The target is PTS sugar transporter subunit IIA.

Target sequence: MIPILVITHGESASKLVETAEMITGKQDECQTVKFVMGESLDKLKDDIVDHINKFENTSDMLCLADLKGGTPFNVLVELTKKYPKMDIITGVNVPMLMETFIQRTIGISKENLIRKAIDAGHKGIYRYEHVLSKKDDEEF

Starting nanobody, numbered sequentially along the chain: QVQLQESGGGLVQAGGSLRLSCAVSGITSSMYLVYWYRQAPGKQRELVAIIVTEDYTVYADSAKGRFTISRDNTKNTVYLQMDNLKPEDTAVYYCNARANREEYWGQGTQVTVSS

Computed backbone of the complex, before any changes:
């Protein structure tokens, strides 16, 4: 099972995972890390490494960050030197997490998991349209 | 209380078909996942299929092209249609539901495929 690290500014990493788990059930091989204002970059780096070390297999992980170019993202990019098989996706949201948790249960390749996670993150965002469904009214 | 009840198992000849049902009651969430697992004697439990919605299904390689998972929300029932059955498909089949960070299991239904 591909290990998942979720890292964000503040508490949203853990809360996003909790929301996804309300639907998918509790997820093993998933770690969350928060970046707290005023925290040194070295402390954040050490905290990430400590969480990565909780994974059964640390060489083949997928990281989901909140913002491209933010401190969590930039520290992950630096850590790719230590973990050359680490992959990073930004813009983490609940649809992305749900897809990630579901698809990784079937022995999917990391390349295919990344593609599906990104697609789900986009497709899970939609504008409600006032269109009568076939169930609510006749189709004509 | 959450309850899962499997049915539809039995003895079938190789090449035959069975339809398993998992009746789900007591889940108050508007969305939840249902899994089908199977366990053959002396083997570990393995995933067969997952359903989120009618349009969102996932299959293990062993099930692709032969098995179809579906759900009827009006009956709160999930189905596993198994076609072109093989002796290797002989197992106890379990449904599993996940909601609210909790996991629920049925008692299982035996499927036996004779050669």

Every structure and effect described here comes from computational prediction rather than measurement.

Were the binder to take on M to F at position 31 and N to D at position 100, the predicted result would be a loss of binding. In the starting design, M31 in CDR1 rests against target I23, and N100 in CDR3 forms a backbone-to-backbone hydrogen bond with target M22. The variant has no reliable pose, so its contacts are unknown. A rigid ring may fit less well than flexible methionine, or the new negative charge may be unwelcome near target E21, but the two effects cannot be separated. The starting sequence remains the working design.

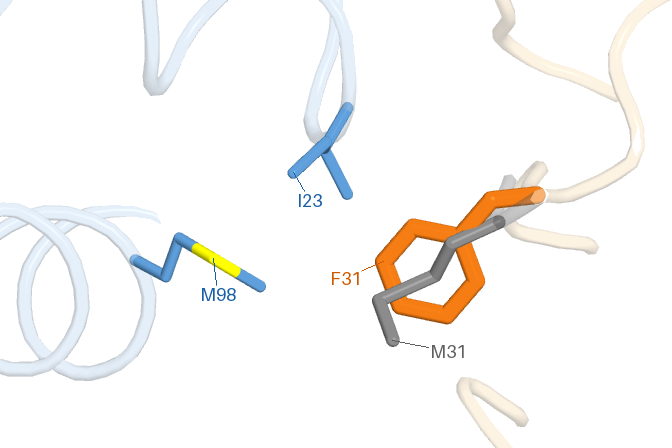
M to F at position 31 beside target I23 and M98, with the old side chain in gray, the new one in orange and target residues in blue. Each close-up shows one of several predicted models, with close polar atoms joined by dashes; the text follows the consensus of the predictions, so the two can differ.

Probably, R to S at position 101 leaves the binder holding the target less tightly in the prediction. This CDR3 arginine engages target E21 through a salt bridge, side-chain packing and a backbone hydrogen bond. Serine is short and uncharged, and the variant cannot be placed on the target with confidence. Losing the charge pair and the long packing surface is a plausible cause. R101 stays.

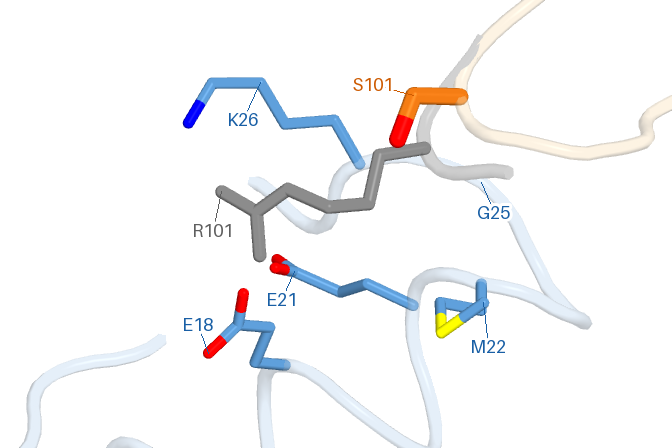
R to S at position 101, with target E18, E21, M22, G25 and K26.

The design with N to F at position 100 is predicted to be about on par with the working design. The backbone hydrogen bond to target M22 survives, as it can when only the side chain is swapped. The phenylalanine ring also leans on M22, but this added contact brings no evident benefit, and the change is not carried forward.

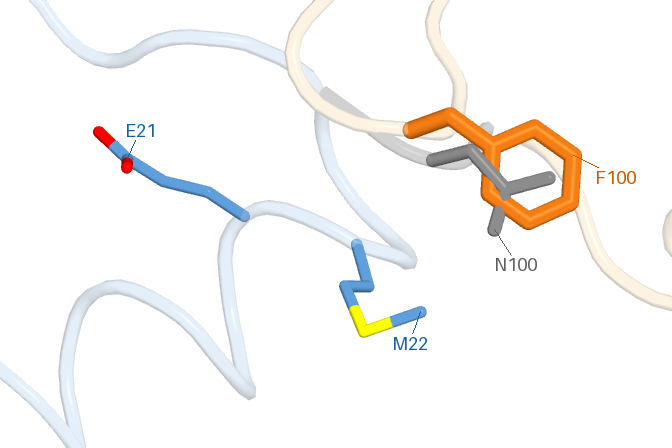
N to F at position 100, with target E21 and M22.

After M to F at position 31, I to F at position 50 and R to K at position 101, predicted binding is far worse than that of the working design. Beforehand, binder M31 meets target I23, I50 in CDR2 grazes target I102, T105 and I106, and R101 pairs with target E21. Afterward, no dependable pose emerges. The larger rings may crowd the interface, and lysine keeps the charge without arginine's broad hydrogen-bonding group, but no single change can be blamed. None is kept.

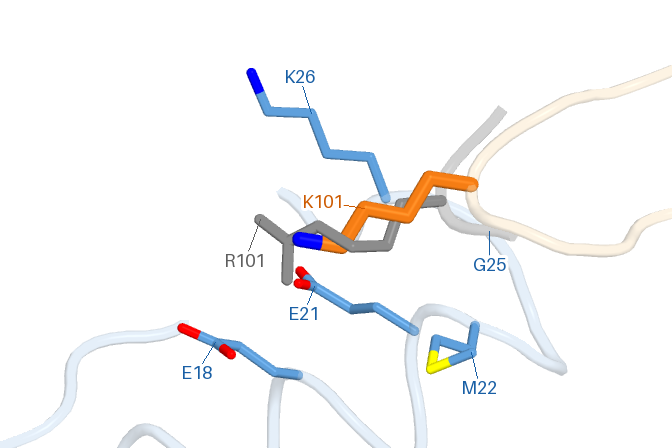
R to K at position 101, with target E18, E21, M22, G25 and K26.

As a result of L to Q at position 33, computed affinity decreases sharply. Binder L33 in CDR1 nestles among target I23, T24 and I102, a largely nonpolar patch formed by two helical stretches. The glutamine variant has no trustworthy pose. A likely reason is that its amide would have to give up water to enter a site with few hydrogen-bonding partners. The working design keeps L33.

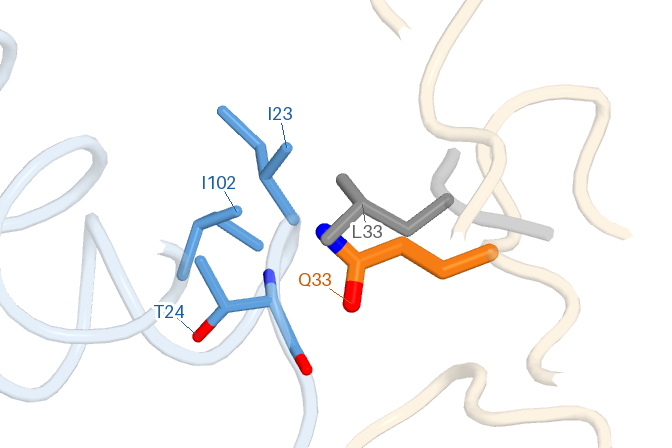
L to Q at position 33, with target I23, T24 and I102.

The design with Y to N at position 35 looks like an improvement in the prediction. The CDR1 tyrosine only brushes target T24, and asparagine makes no lasting contact at all. Elsewhere, binder V58 gains packing against target I102, while binder L33 loses its contact with target I23. These contacts do not clearly explain the gain, though removing a bulky ring may let the binding face settle differently. This becomes the working design.

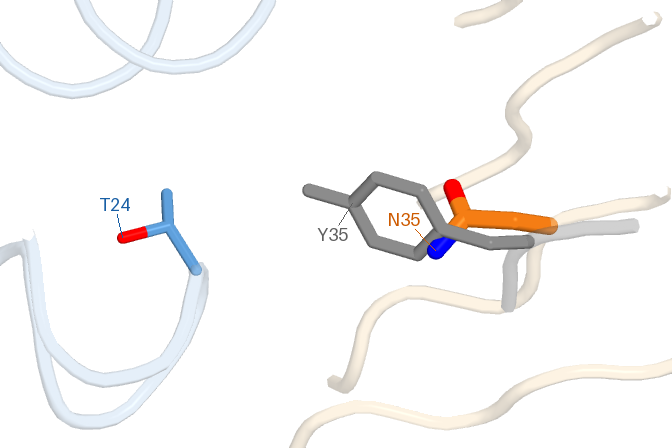
Y to N at position 35, with target T24.

Were the binder to take on V to L at position 58, the expected result would be weaker binding. At this CDR2 position, both side chains lie against target I102, Q103 and I106, so the extra carbon reaches no new partner. In CDR3, binder R98 now meets target G25, and binder R101 comes close to the similarly positive target K26. That repulsion might contribute, but the local contacts offer no explanation. The working design is unchanged.

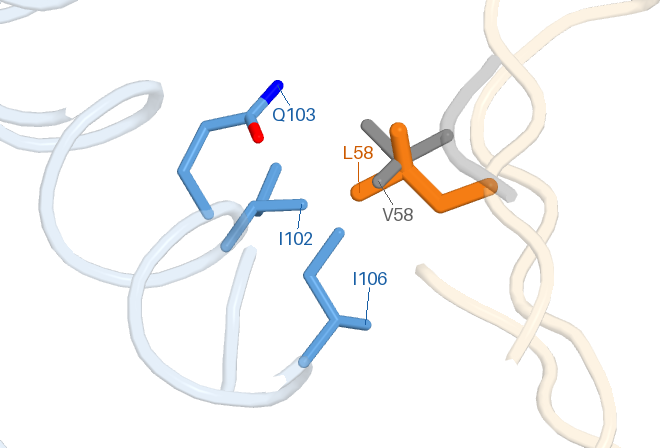
V to L at position 58, with target I102, Q103 and I106.

Together, L to K at position 33 and V to T at position 52 probably leave the binder much looser, according to the prediction. In the working design, L33 sits against target T24 and I102, and V52 in CDR2 lightly touches target I23 and I102. The variant yields no confident placement. Both changes bring polar groups to a mostly nonpolar surface, and the earlier glutamine result suggests that lysine at position 33 could be enough to do the damage. Both are dropped.

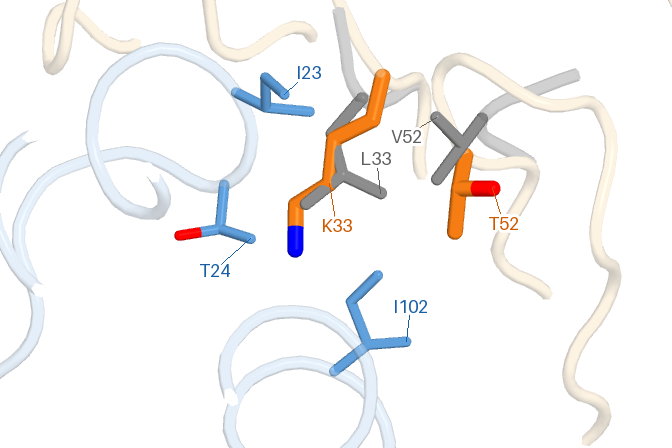
L to K at position 33 and V to T at position 52, laid onto the earlier design's pose, with target I23, T24 and I102.

The design combining D to T at position 55, V to L at position 58 and E to N at position 102 is predicted to be looser than the working design. Binder position 55 in CDR2 has no stable target contact with either residue, and the new N102 in CDR3 only skims target G25 and K26, where glutamate made no steady contact. Binder L58 keeps target Q103 and I106 but lacks valine's contact with target I102. Packing also disappears between binder I50 and target I102, and between binder Y56 and target E99. This thinner CDR2 contact may account for the loss, and the changes are set aside.

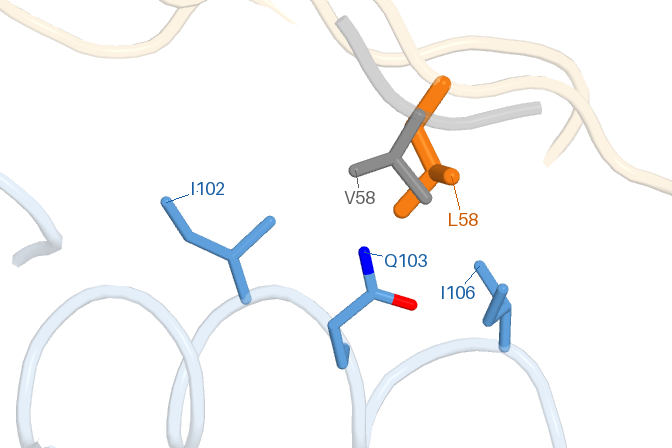
V to L at position 58, with target I102, Q103 and I106.

After N to L at position 35, V to L at position 58 and E to N at position 102, predicted binding is better than that of the working design. Binder L58 and N102 make the same contacts as in the previous design, and L35 just reaches target T105. Binder I50 shifts its packing from target I102 to T105, and binder Y56 gains a hydrogen bond to target Q103. This design differs from the previous one only in having L35 and retaining D55. A nonpolar residue at position 35 may therefore help CDR2 settle, although its effect is not isolated. All three changes enter the working design.

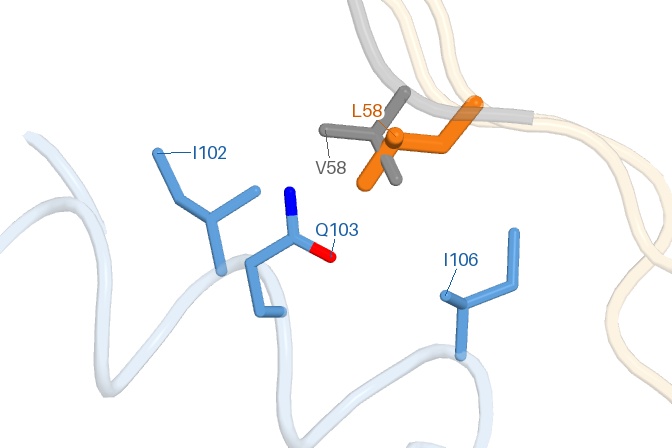
V to L at position 58, with target I102, Q103 and I106.

As a result of R to K at position 98 and R to I at position 101, modelled affinity drops steeply. Binder R101 lies along target E18, E21 and M22, with a salt bridge and a backbone hydrogen bond to E21. Isoleucine keeps only glancing contact with E21 and M22. Binder K98 sits more closely on target T24 and G25 than the arginine did, and binder I50 regains target I102. However, binder L47 and I50 lose their packing on target T105, as does Y56 on target E99. Losing the hold on E21 is the likeliest cause, in line with the serine result. Both arginines stay.

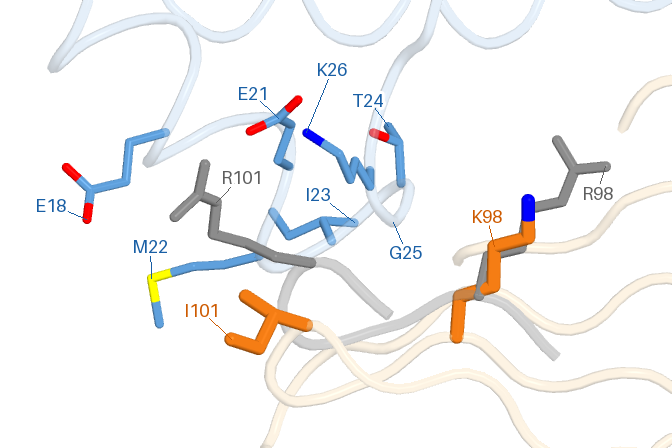
R to I at position 101 and R to K at position 98, with target E18 and E21 through K26.

The design with L to S at position 58 looks like a large step backward in predicted binding. Leucine covers target Q103 and I106, while serine hydrogen-bonds to Q103 and still touches I106. Binder I50 also moves from target T105 to I102. The new hydrogen bond apparently cannot make up for the lost nonpolar bulk, perhaps because it only replaces bonds that both partners could make with water. L58 is retained.

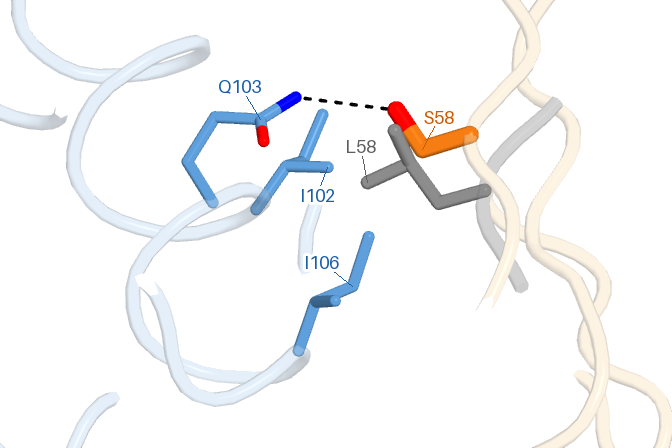
L to S at position 58, with target I102, Q103 and I106.

Were the binder to take on Y to F at position 32, Y to F at position 56 and R to K at position 101, the predicted result would be a major loss of binding. Position 32 in CDR1 grazes target I23 either way. Binder F56 still rests on target E99 and I102, but without the hydroxyl it loses the hydrogen bonds to target E99 and Q103. Binder K101 retains only packing against target E21, with no salt bridge or backbone hydrogen bond. These conservative-looking changes thus remove polar links from both CDR2 and CDR3, and either loss could matter. None is adopted.

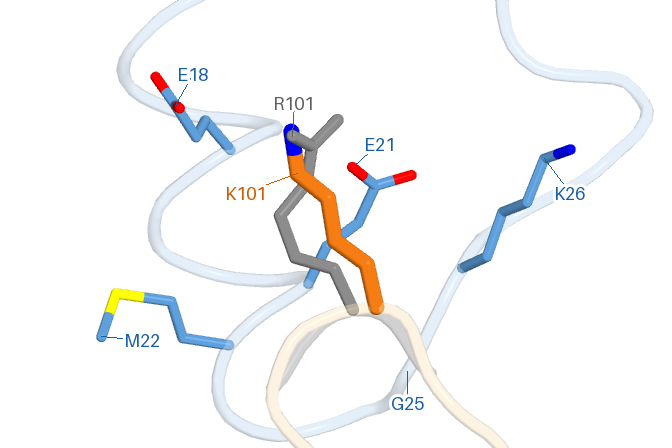
R to K at position 101, with target E18, E21, M22, G25 and K26.

Probably, V to F at position 52 and D to T at position 55 leave the binder holding the target more tightly in the prediction. Binder V52 rests only on target I102, whereas the phenylalanine ring spans target I23, M98 and I102. Position 55 still has no steady contact. Fuller coverage of this hydrophobic patch is the more plausible source of the gain, though neither change is tested alone. Both join the working design.

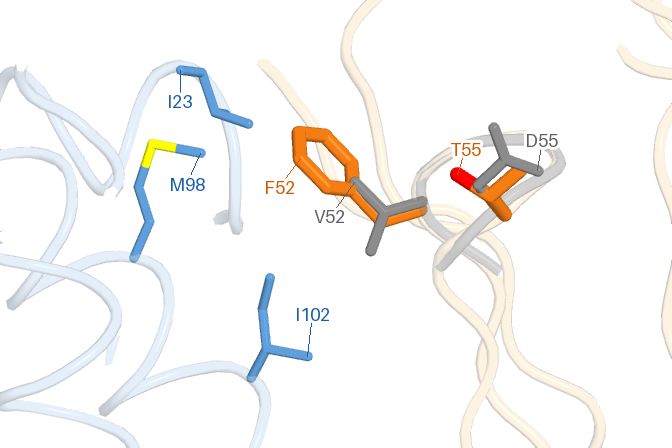
V to F at position 52 and D to T at position 55, with target I23, M98 and I102.

The design with L to Y at position 35, L to I at position 58 and N to E at position 102 is expected to be far looser than the working design. Binder positions 35 and 102 keep their faint contacts. Isoleucine at position 58 branches closer to the backbone and reaches only target I106, whereas leucine in the working design also covers target I102 and Q103. Binder R98 gains target T24, but binder L47 and I50 lose target T105, and F52 loses target I102. The losses suggest a poorer fit along that helix, with no single change established as the cause. The working design stands.

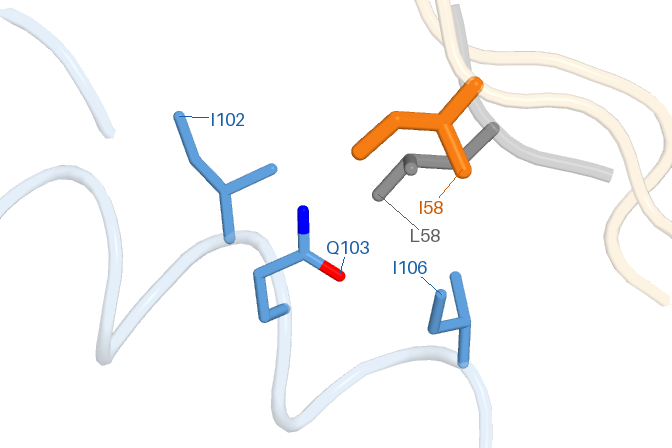
L to I at position 58, with target I102, Q103 and I106.

After M to F at position 31 and F to V at position 52, computed binding is worse than that of the working design. Binder F31 keeps methionine's contact with target I23 and adds target M98. Binder V52 gives up both of those residues and touches only target I102, while binder Y56 loses its packing on I102. A ring at position 31 apparently does not substitute for one at position 52, where it can bridge the whole patch. Neither change is kept.

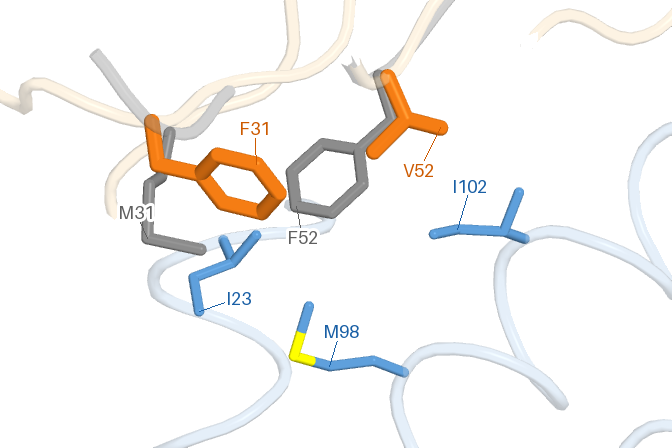
F to V at position 52 and M to F at position 31, with target I23, M98 and I102.

The best design overall carries Y to L at position 35, V to F at position 52, D to T at position 55, V to L at position 58 and E to N at position 102. It is predicted to bind far better than the starting nanobody, and its interface is modelled with confidence.

Final sequence: QVQLQESGGGLVQAGGSLRLSCAVSGITSSMYLVLWYRQAPGKQRELVAIIFTETYTLYADSAKGRFTISRDNTKNTVYLQMDNLKPEDTAVYYCNARANRNEYWGQGTQVTVSS

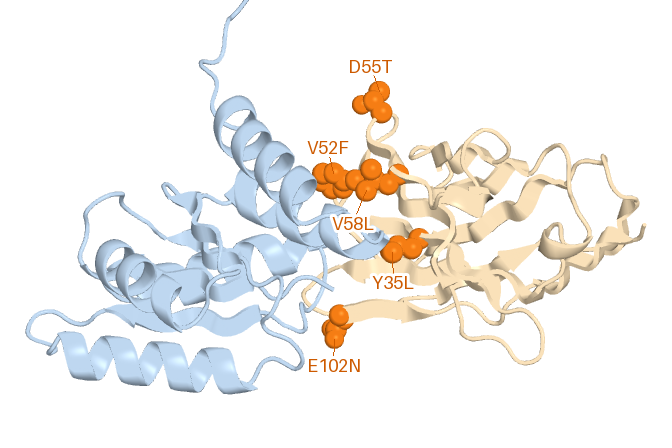
The whole final complex, with the target in pale blue, the binder in pale orange and the side chains that differ from the start as orange spheres.

Against this target, the predictions favor a broad nonpolar face supported by well-placed polar links. Binder M31, L33 and F52 together cover target I23, T24, M98 and I102, with leucine favored at position 33 and an aromatic ring apparently useful at position 52. Binder L47, I50 and L58 extend the packing along target I102, Q103, T105 and I106. Position 58 favors a nonpolar side chain, but its best shape depends on context: leucine fares worse than valine as a lone change, yet belongs to an improved design alongside L35 and N102. At position 35, residues smaller than tyrosine appear preferable.

The favored polar links are binder R101 to target E21, the hydroxyl of binder Y56 to target E99 and Q103, and the backbone of binder position 100 to target M22, where asparagine and phenylalanine do about equally well. The predictions argue against replacing R101, putting polar residues at position 33 or shrinking position 58 to serine. Lysine at position 101 and phenylalanine at positions 31, 50 or 56 also appear only in designs predicted to be weaker, though always alongside other changes.